# Designing a minibinder against profilin

The target is profilin from Rhodosorus marinus, a member of a family of actin-binding proteins. The binder is a 69-residue miniprotein.

Target sequence: MGGKDPKLEKKLIAAASDWKRAVVFTEEKVLASNWEVQISDLKPFCTAFRDRDATIAAGFDLQADHFDVNRWHDDYSPMLANGRRGDALSGEGIALAKMGTTFVLVTFTYPVVSALAMSQLRDFCRAEFSS

Starting binder: SLEDKGYSEEEAAEARKIAKKIYPRIEELEFQGDIEKLKKILEEIKNSRGSLMKQLRKNIKAILKSNEQ

In silico complex, binder last:
Amino acid sequence: MGGKDPKLEKKLIAAASDWKRAVVFTEEKVLASNWEVQISDLKPFCTAFRDRDATIAAGFDLQADHFDVNRWHDDYSPMLANGRRGDALSGEGIALAKMGTTFVLVTFTYPVVSALAMSQLRDFCRAEFSS
Amino acid sequence: SLEDKGYSEEEAAEARKIAKKIYPRIEELEFQGDIEKLKKILEEIKNSRGSLMKQLRKNIKAILKSNEQ
Repeated sequence: MGGKDPKLEKKLIAAASDWKRAVVFTEEKVLASNWEVQISDLKPFCTAFRDRDATIAAGFDLQADHFDVNRWHDDYSPMLANGRRGDALSGEGIALAKMGTTFVLVTFTYPVVSALAMSQLRDFCRAEFSS
Repeated sequence: SLEDKGYSEEEAAEARKIAKKIYPRIEELEFQGDIEKLKKILEEIKNSRGSLMKQLRKNIKAILKSNEQ
């Protein structure tokens, strides 16, 4: 068990069939995860949506992996940002969602495309964290 | 060796080759918003067998659905 909410973690793992890494977190703690990750690895993502241009310029750093950020949607809920590292076939995509005080971060690799991963992430957030 | 009924290792190898060619094209066309070329690729692989081709069709269908609103 990677988080403090085993029911949510079961749902995350079930939703993650097309994702490589997946984590649900708040500013204070990891709630669910499918890999070894600490809240200290994730705190920089908690401020990502405060400043679009700063975040795009800096990119995302997940543990040892740096991703360029190249898509941004902050005009509806969840807010979404998406990036990539490496080339198309051997690289990895990343997507971050913010819904209220809850964040979901996922990565994905070939043969999953960003549009599919993003739509699945949006659906997961709306299913689990909306009123 | 013995594959699934009607699905050879040669067919699987060809599917992997085709997928590596098509996948970056799907990402590129999605960025460009070229829906018509994406539909053409979907039509070209509509009868292709194997899990990798299934995933590529799933990818394209997700893009097409998001453009419908």

The site on profilin spans a loop (Tyr110 to Val113), the following helix (Ser114 to Asp123), strand residues Arg71, His73, Leu80 and Arg84, and loop residues Tyr76, Ala88 and Leu89.

All structures and binding changes here are computed, not observed. Each mutant is built from and compared with the reference, the best design so far. Mutated residues belong to the binder, and the partners they touch belong to profilin.

## 1. Glu30 to Tyr

Loop residue Glu30 forms a salt bridge with Arg71 and rests on Ala115. What happens with tyrosine here?

Prediction: The mutant is a poorer predicted binder. Tyr30 hydrogen-bonds to Arg71 and touches Ser114 and Ala115, but these contacts probably cannot replace the charge pairing.

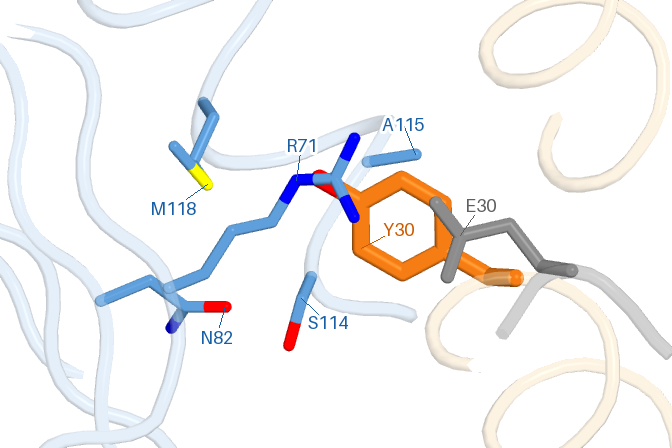
Glu30 to Tyr near Arg71, Ser114 and Ala115, with the old side chain gray, the new one orange and target residues blue. Dashes in these pictures mark polar contacts in a single prediction; the text follows the consensus of the predictions, so the two can differ.

## 2. Arg16 to Gln and Phe31 to Val

Arg16, in helix 1, grazes Tyr110, while loop residue Phe31 lies against Arg71. How do smaller side chains fare?

Prediction: Predicted affinity is lower. Gln16 still grazes Tyr110, but Val31 hardly reaches Arg71. Losing the ring may be the cost, though neither mutation is tested alone.

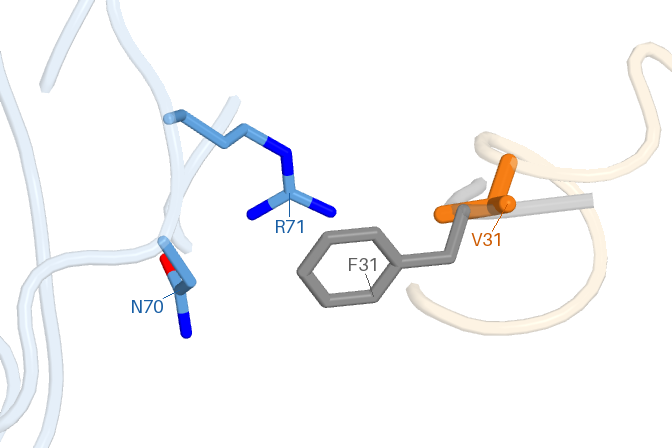
Phe31 to Val, with target residues Asn70 and Arg71.

## 3. Ile26 to Leu

Ile26, in helix 1, only brushes Val113. What does its isomer do?

Prediction: It outperforms the reference in silico and is carried forward. Leu26 settles against Val113, perhaps because its branching suits that hydrophobic surface. The pose shifts: binder Tyr23 reaches Leu89 and binder Glu27 gains a backbone hydrogen bond to Arg71, although binder Lys58 loses its salt bridge with Asp18.

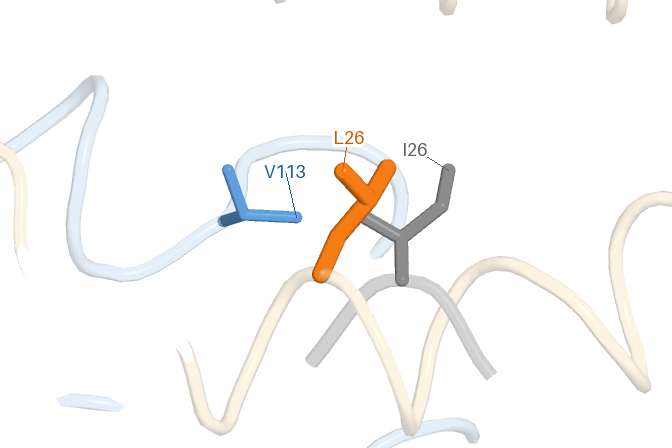
Ile26 to Leu beside target Val113.

## 4. Gln55 to His

Gln55, in helix 3, makes glancing contact with Pro111. How does a ring do here?

Prediction: The mutant underperforms badly in silico. His55 meets Pro111, but binder Tyr23 loses Ala88 and Val112, moving its hydrogen bond from the Val112 backbone to that of Pro111. The ring may be unseating Tyr23.

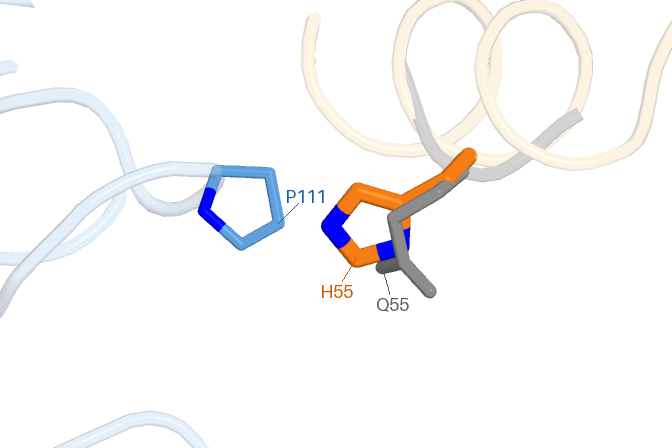
Gln55 to His beside target Pro111.

## 5. Pro24 to Ser and Glu30 to Thr

Pro24, in helix 1, skims Ala88. Glu30 now pairs with Arg71 and hydrogen-bonds to His73. What follows from small hydroxyl-bearing residues at both positions?

Prediction: Predicted affinity is much lower. Ser24 skims Leu89, Thr30 has no lasting partner, and in the shifted pose binder Glu27 loses its salt bridge with Arg84. The lost charge pairs plausibly contribute.

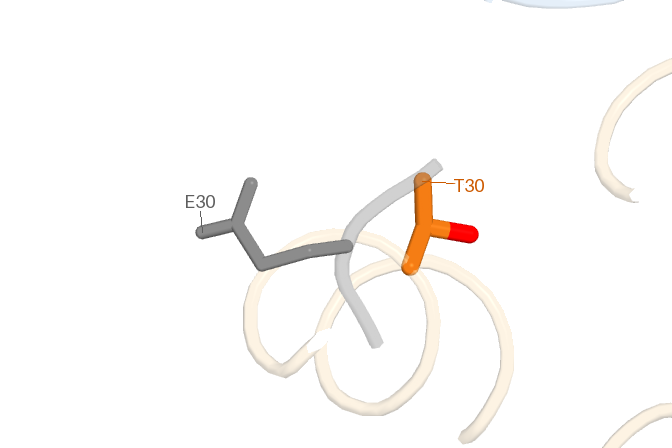
Glu30 to Thr, with the old binder laid onto the new pose and no target residue close enough to draw.

## 6. Glu27 to Phe and Glu28 to Gln

In helix 1, Glu27 forms a salt bridge with Arg84, hydrogen-bonds to Ser114 and touches Ala88. Both glutamates bond to Arg71 through their backbones. What if both become neutral?

Prediction: This is a far poorer predicted binder. It takes a different pose, with Phe27 against Ala88, Leu89, Tyr110 and Val113, and Gln28 making no steady contact. Hydrophobic packing apparently cannot replace the polar network.

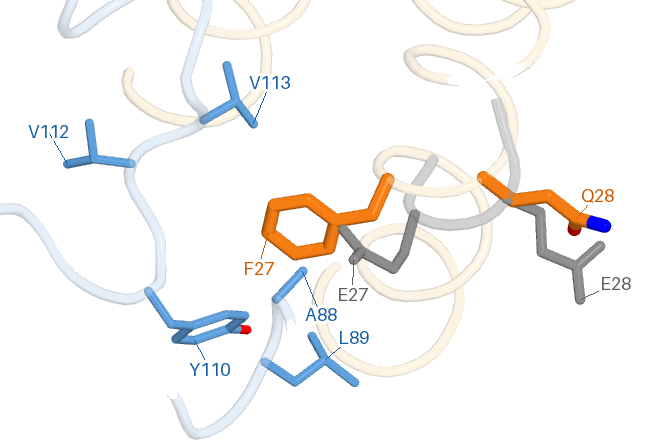
Glu27 to Phe and Glu28 to Gln near Ala88, Leu89, Tyr110 and Val113, with the old binder laid onto the new pose.

## 7. Glu27 to Gln and Ile63 to Glu

Glu27 engages Arg71, Arg84 and Ser114, while Ile63, in helix 3, sits on Ala115 and Leu116. What comes of removing one charge and adding another?

Prediction: The mutant falls far below the reference in silico, and its placement is too uncertain to read contacts from. Neutralizing Glu27 or putting charge against a hydrophobic patch could each be responsible.

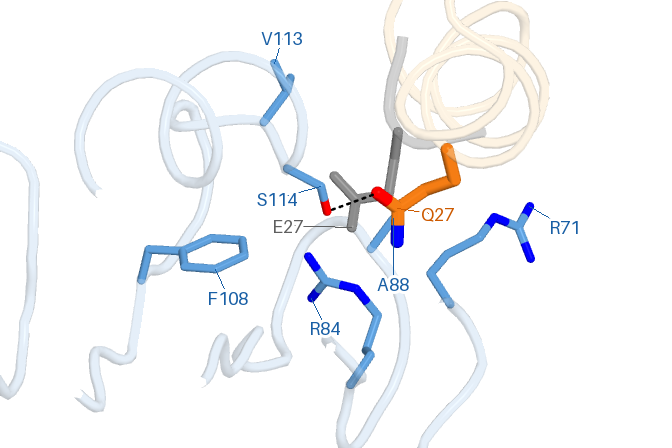
Glu27 to Gln, with target residues including Arg71, Arg84 and Ser114.

## 8. Glu28 to Phe

Glu28 holds Arg71 only through its backbone. Does the side chain matter?

Prediction: Predicted affinity drops sharply. Phe28 keeps the backbone bond, binder Phe31 gains Tyr76 and binder Leu52 leaves Pro111. These changes do not explain so large a loss.

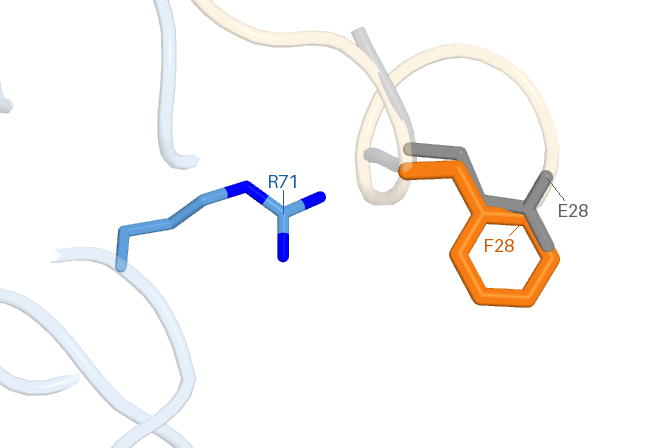
Glu28 to Phe near target Arg71.

## 9. Leu26 to Ala and Glu27 to Ile

Leu26 rests on Val113, next to Glu27 and its bonds to Arg71, Arg84 and Ser114. How does an Ala-Ile pair compare?

Prediction: It underperforms by a wide margin in silico. The pose shifts, Ala26 loses contact and Ile27 touches only Val113. Lost packing and lost polar bonds probably both count.

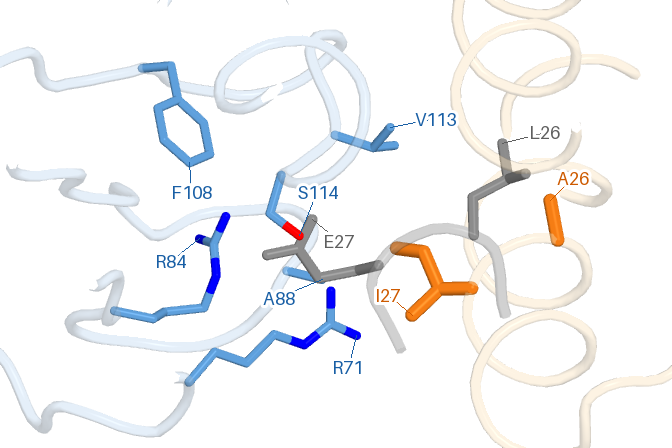
Leu26 to Ala and Glu27 to Ile near Arg71, Arg84, Val113 and Ser114.

## 10. Gln55 to Tyr

Gln55 lightly touches Pro111. What does a longer aromatic side chain bring?

Prediction: The mutant is a much poorer predicted binder. Tyr55 hydrogen-bonds to Asp18 and lies against Pro111 and Val112, but the pose shifts and binder Glu27 loses its backbone bond to Arg71. As with histidine, a ring here seems to disturb helix 1 contacts.

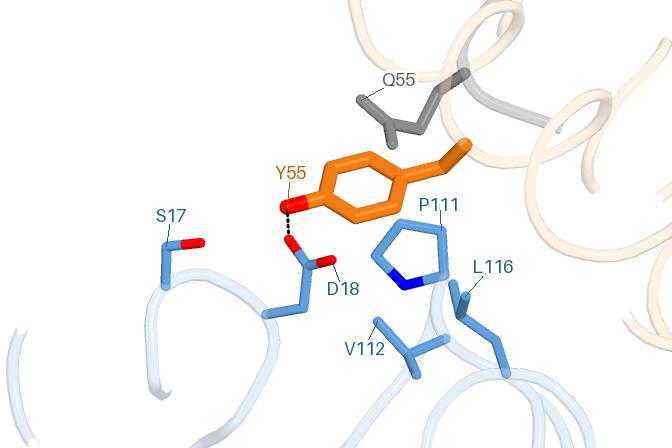
Gln55 to Tyr near Asp18, Pro111 and Val112.

## 11. Ser8 to Thr and Pro24 to Leu

Loop residue Ser8 has no steady partner, and Pro24 just reaches Ala88. What is the effect of enlarging both?

Prediction: Predicted affinity is higher, and this becomes the reference. Leu24 lies against Leu89, Thr8 stays off the interface, and binder Ser66 gains a hydrogen bond to Arg122. The hydrophobic leucine pairing is the likelier cause, though it is not isolated.

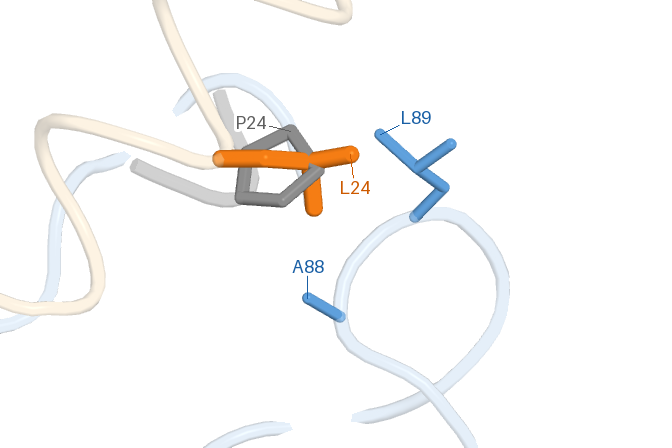
Pro24 to Leu beside Ala88 and Leu89.

## 12. Leu29 to Glu

Loop residue Leu29 brushes Arg71 and Ala115. How does an acid fare near that arginine?

Prediction: Far lower predicted affinity results. Glu29 bonds to Arg71 through its backbone without forming a salt bridge. Binder Glu30 and Gln32 lose their hydrogen bonds to His73 and Tyr76, respectively, suggesting that leucine helps shape the loop.

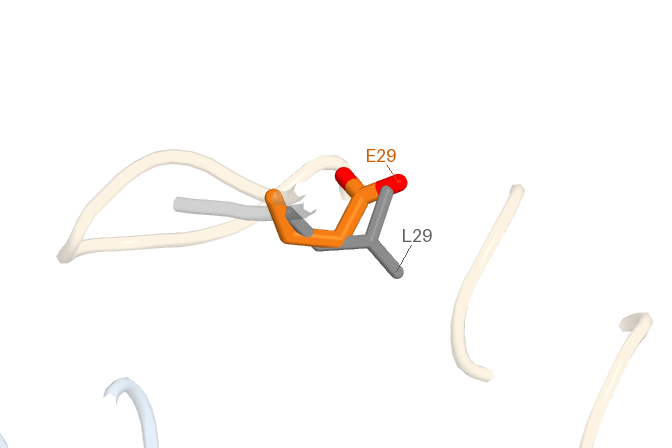
Leu29 to Glu, with no target residue close enough to draw.

## 13. Tyr23 to Arg and Leu24 to Gln

Tyr23, in helix 1, nestles among Ala88, Leu89 and Tyr110 to Val113, hydrogen-bonding to the Val112 backbone. Leu24 touches Leu89. What happens with more polar replacements?

Prediction: The mutant underperforms heavily in silico, with no reliable pose. Flexible polar side chains probably suit this hydrophobic surface poorly, though their separate effects are unknown.

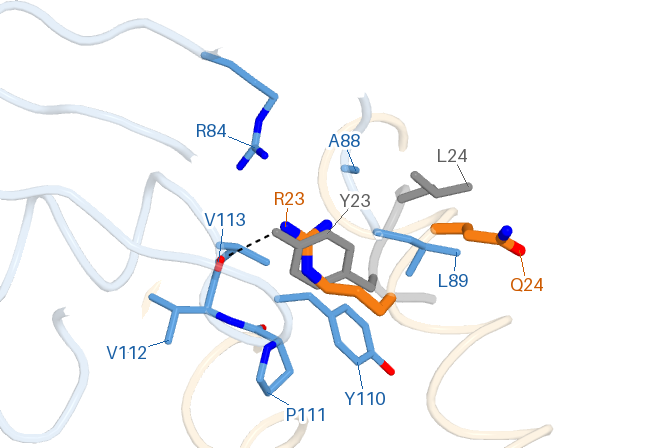
Tyr23 to Arg and Leu24 to Gln near Ala88, Leu89 and Tyr110 to Val113.

## 14. Glu30 to Phe and Phe31 to Trp

Glu30 engages Arg71 and His73. Phe31 now sits among Tyr76, Leu80, Ala115, Met118, Ser119 and Arg122. How does a bulkier loop perform?

Prediction: It makes a far poorer predicted binder. Phe30 touches only Ala115, while Trp31 lies on Arg71 and hydrogen-bonds to Ser114. Both the missing salt bridge and the vacated pocket may contribute.

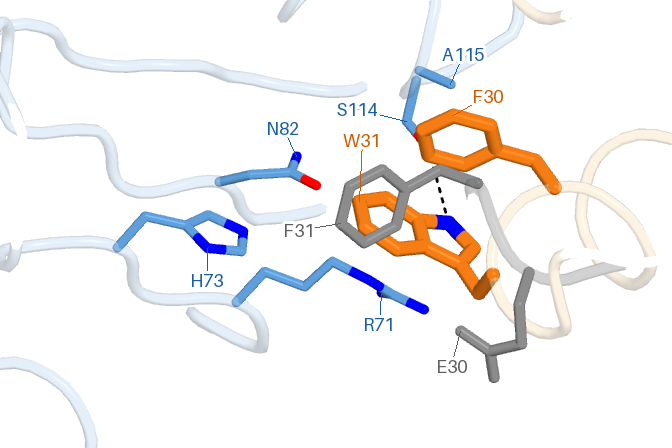
Glu30 to Phe and Phe31 to Trp near Arg71, Ser114 and Ala115, with the old binder laid onto the new pose.

## 15. Leu26 to Ala and Leu29 to Ala

Leu26 contacts Val113, and Leu29 grazes Arg71 and Ala115. What does trimming both do?

Prediction: Predicted affinity falls steeply. Neither alanine keeps a steady contact, binder Glu30 loses His73 and binder Phe31 loses Leu80. The leucines may brace the loop as well as touching profilin.

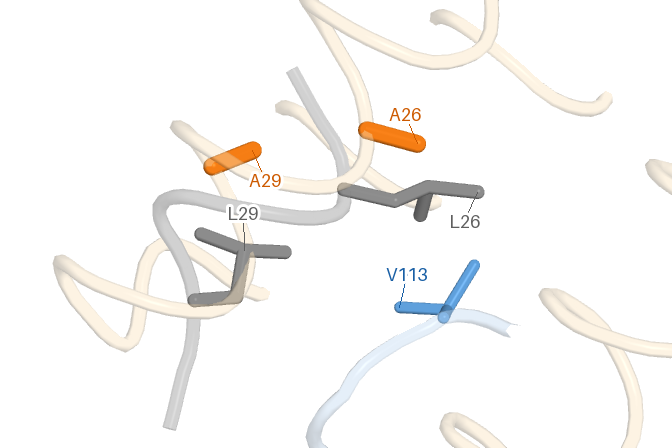
Leu26 to Ala and Leu29 to Ala, with target Val113.

## 16. Glu30 to Asp and Asn59 to Thr

Glu30 holds Arg71 and His73. Asn59, in helix 3, hydrogen-bonds to the Pro111 backbone and touches Val113 and Leu116. How do these substitutions compare?

Prediction: The mutant is a better predicted binder and becomes the reference. Asp30 keeps both partners, Thr59 keeps the packing without the hydrogen bond, and binder Tyr23 gains a bond to the Ala88 backbone. A shorter acid may move less, and threonine's methyl may suit its hydrophobic neighbors, but neither can be credited alone.

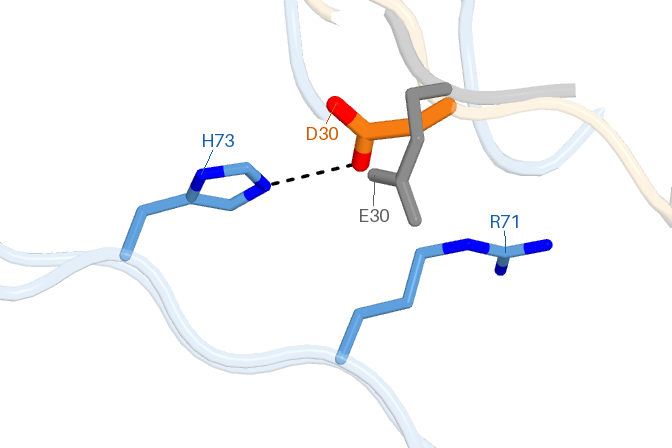
Glu30 to Asp beside Arg71 and His73.

## The final design

Mutant 16 is the overall best, a far better predicted binder than the start, with a confidently modelled interface. It carries Ser8 to Thr, Pro24 to Leu, Ile26 to Leu, Glu30 to Asp and Asn59 to Thr.

Final binder: SLEDKGYTEEEAAEARKIAKKIYLRLEELDFQGDIEKLKKILEEIKNSRGSLMKQLRKTIKAILKSNEQ

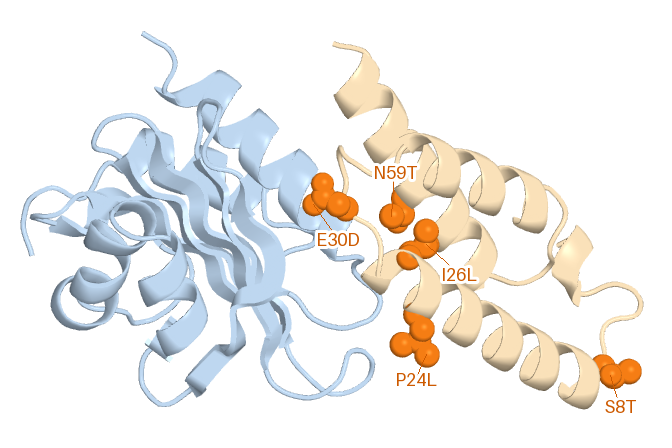
The final complex, with profilin pale blue, the binder pale orange and side chains that differ from the start as orange spheres.

## What profilin wants from a binder

The predictions favor a hydrophobic face on helix 1: Tyr23 between profilin's Ala88, Leu89 and 110–113 loop, Leu24 on Leu89, and Leu26 on Val113. Beside it they favor acids, with Glu27 meeting Arg84 and Ser114, and Asp30 meeting Arg71 and His73. In the best model, binder Phe31 sits by Leu80 and Met118, while Thr59 and Ile63 cover Leu116.

They disfavor rings at binder position 55, phenylalanine at 28 and glutamate at 29. Mutants that remove the acid at 27 or 30, or shrink Leu26 to alanine, also fare poorly, though most carry a second mutation. New contacts seem of little use when they disturb existing ones.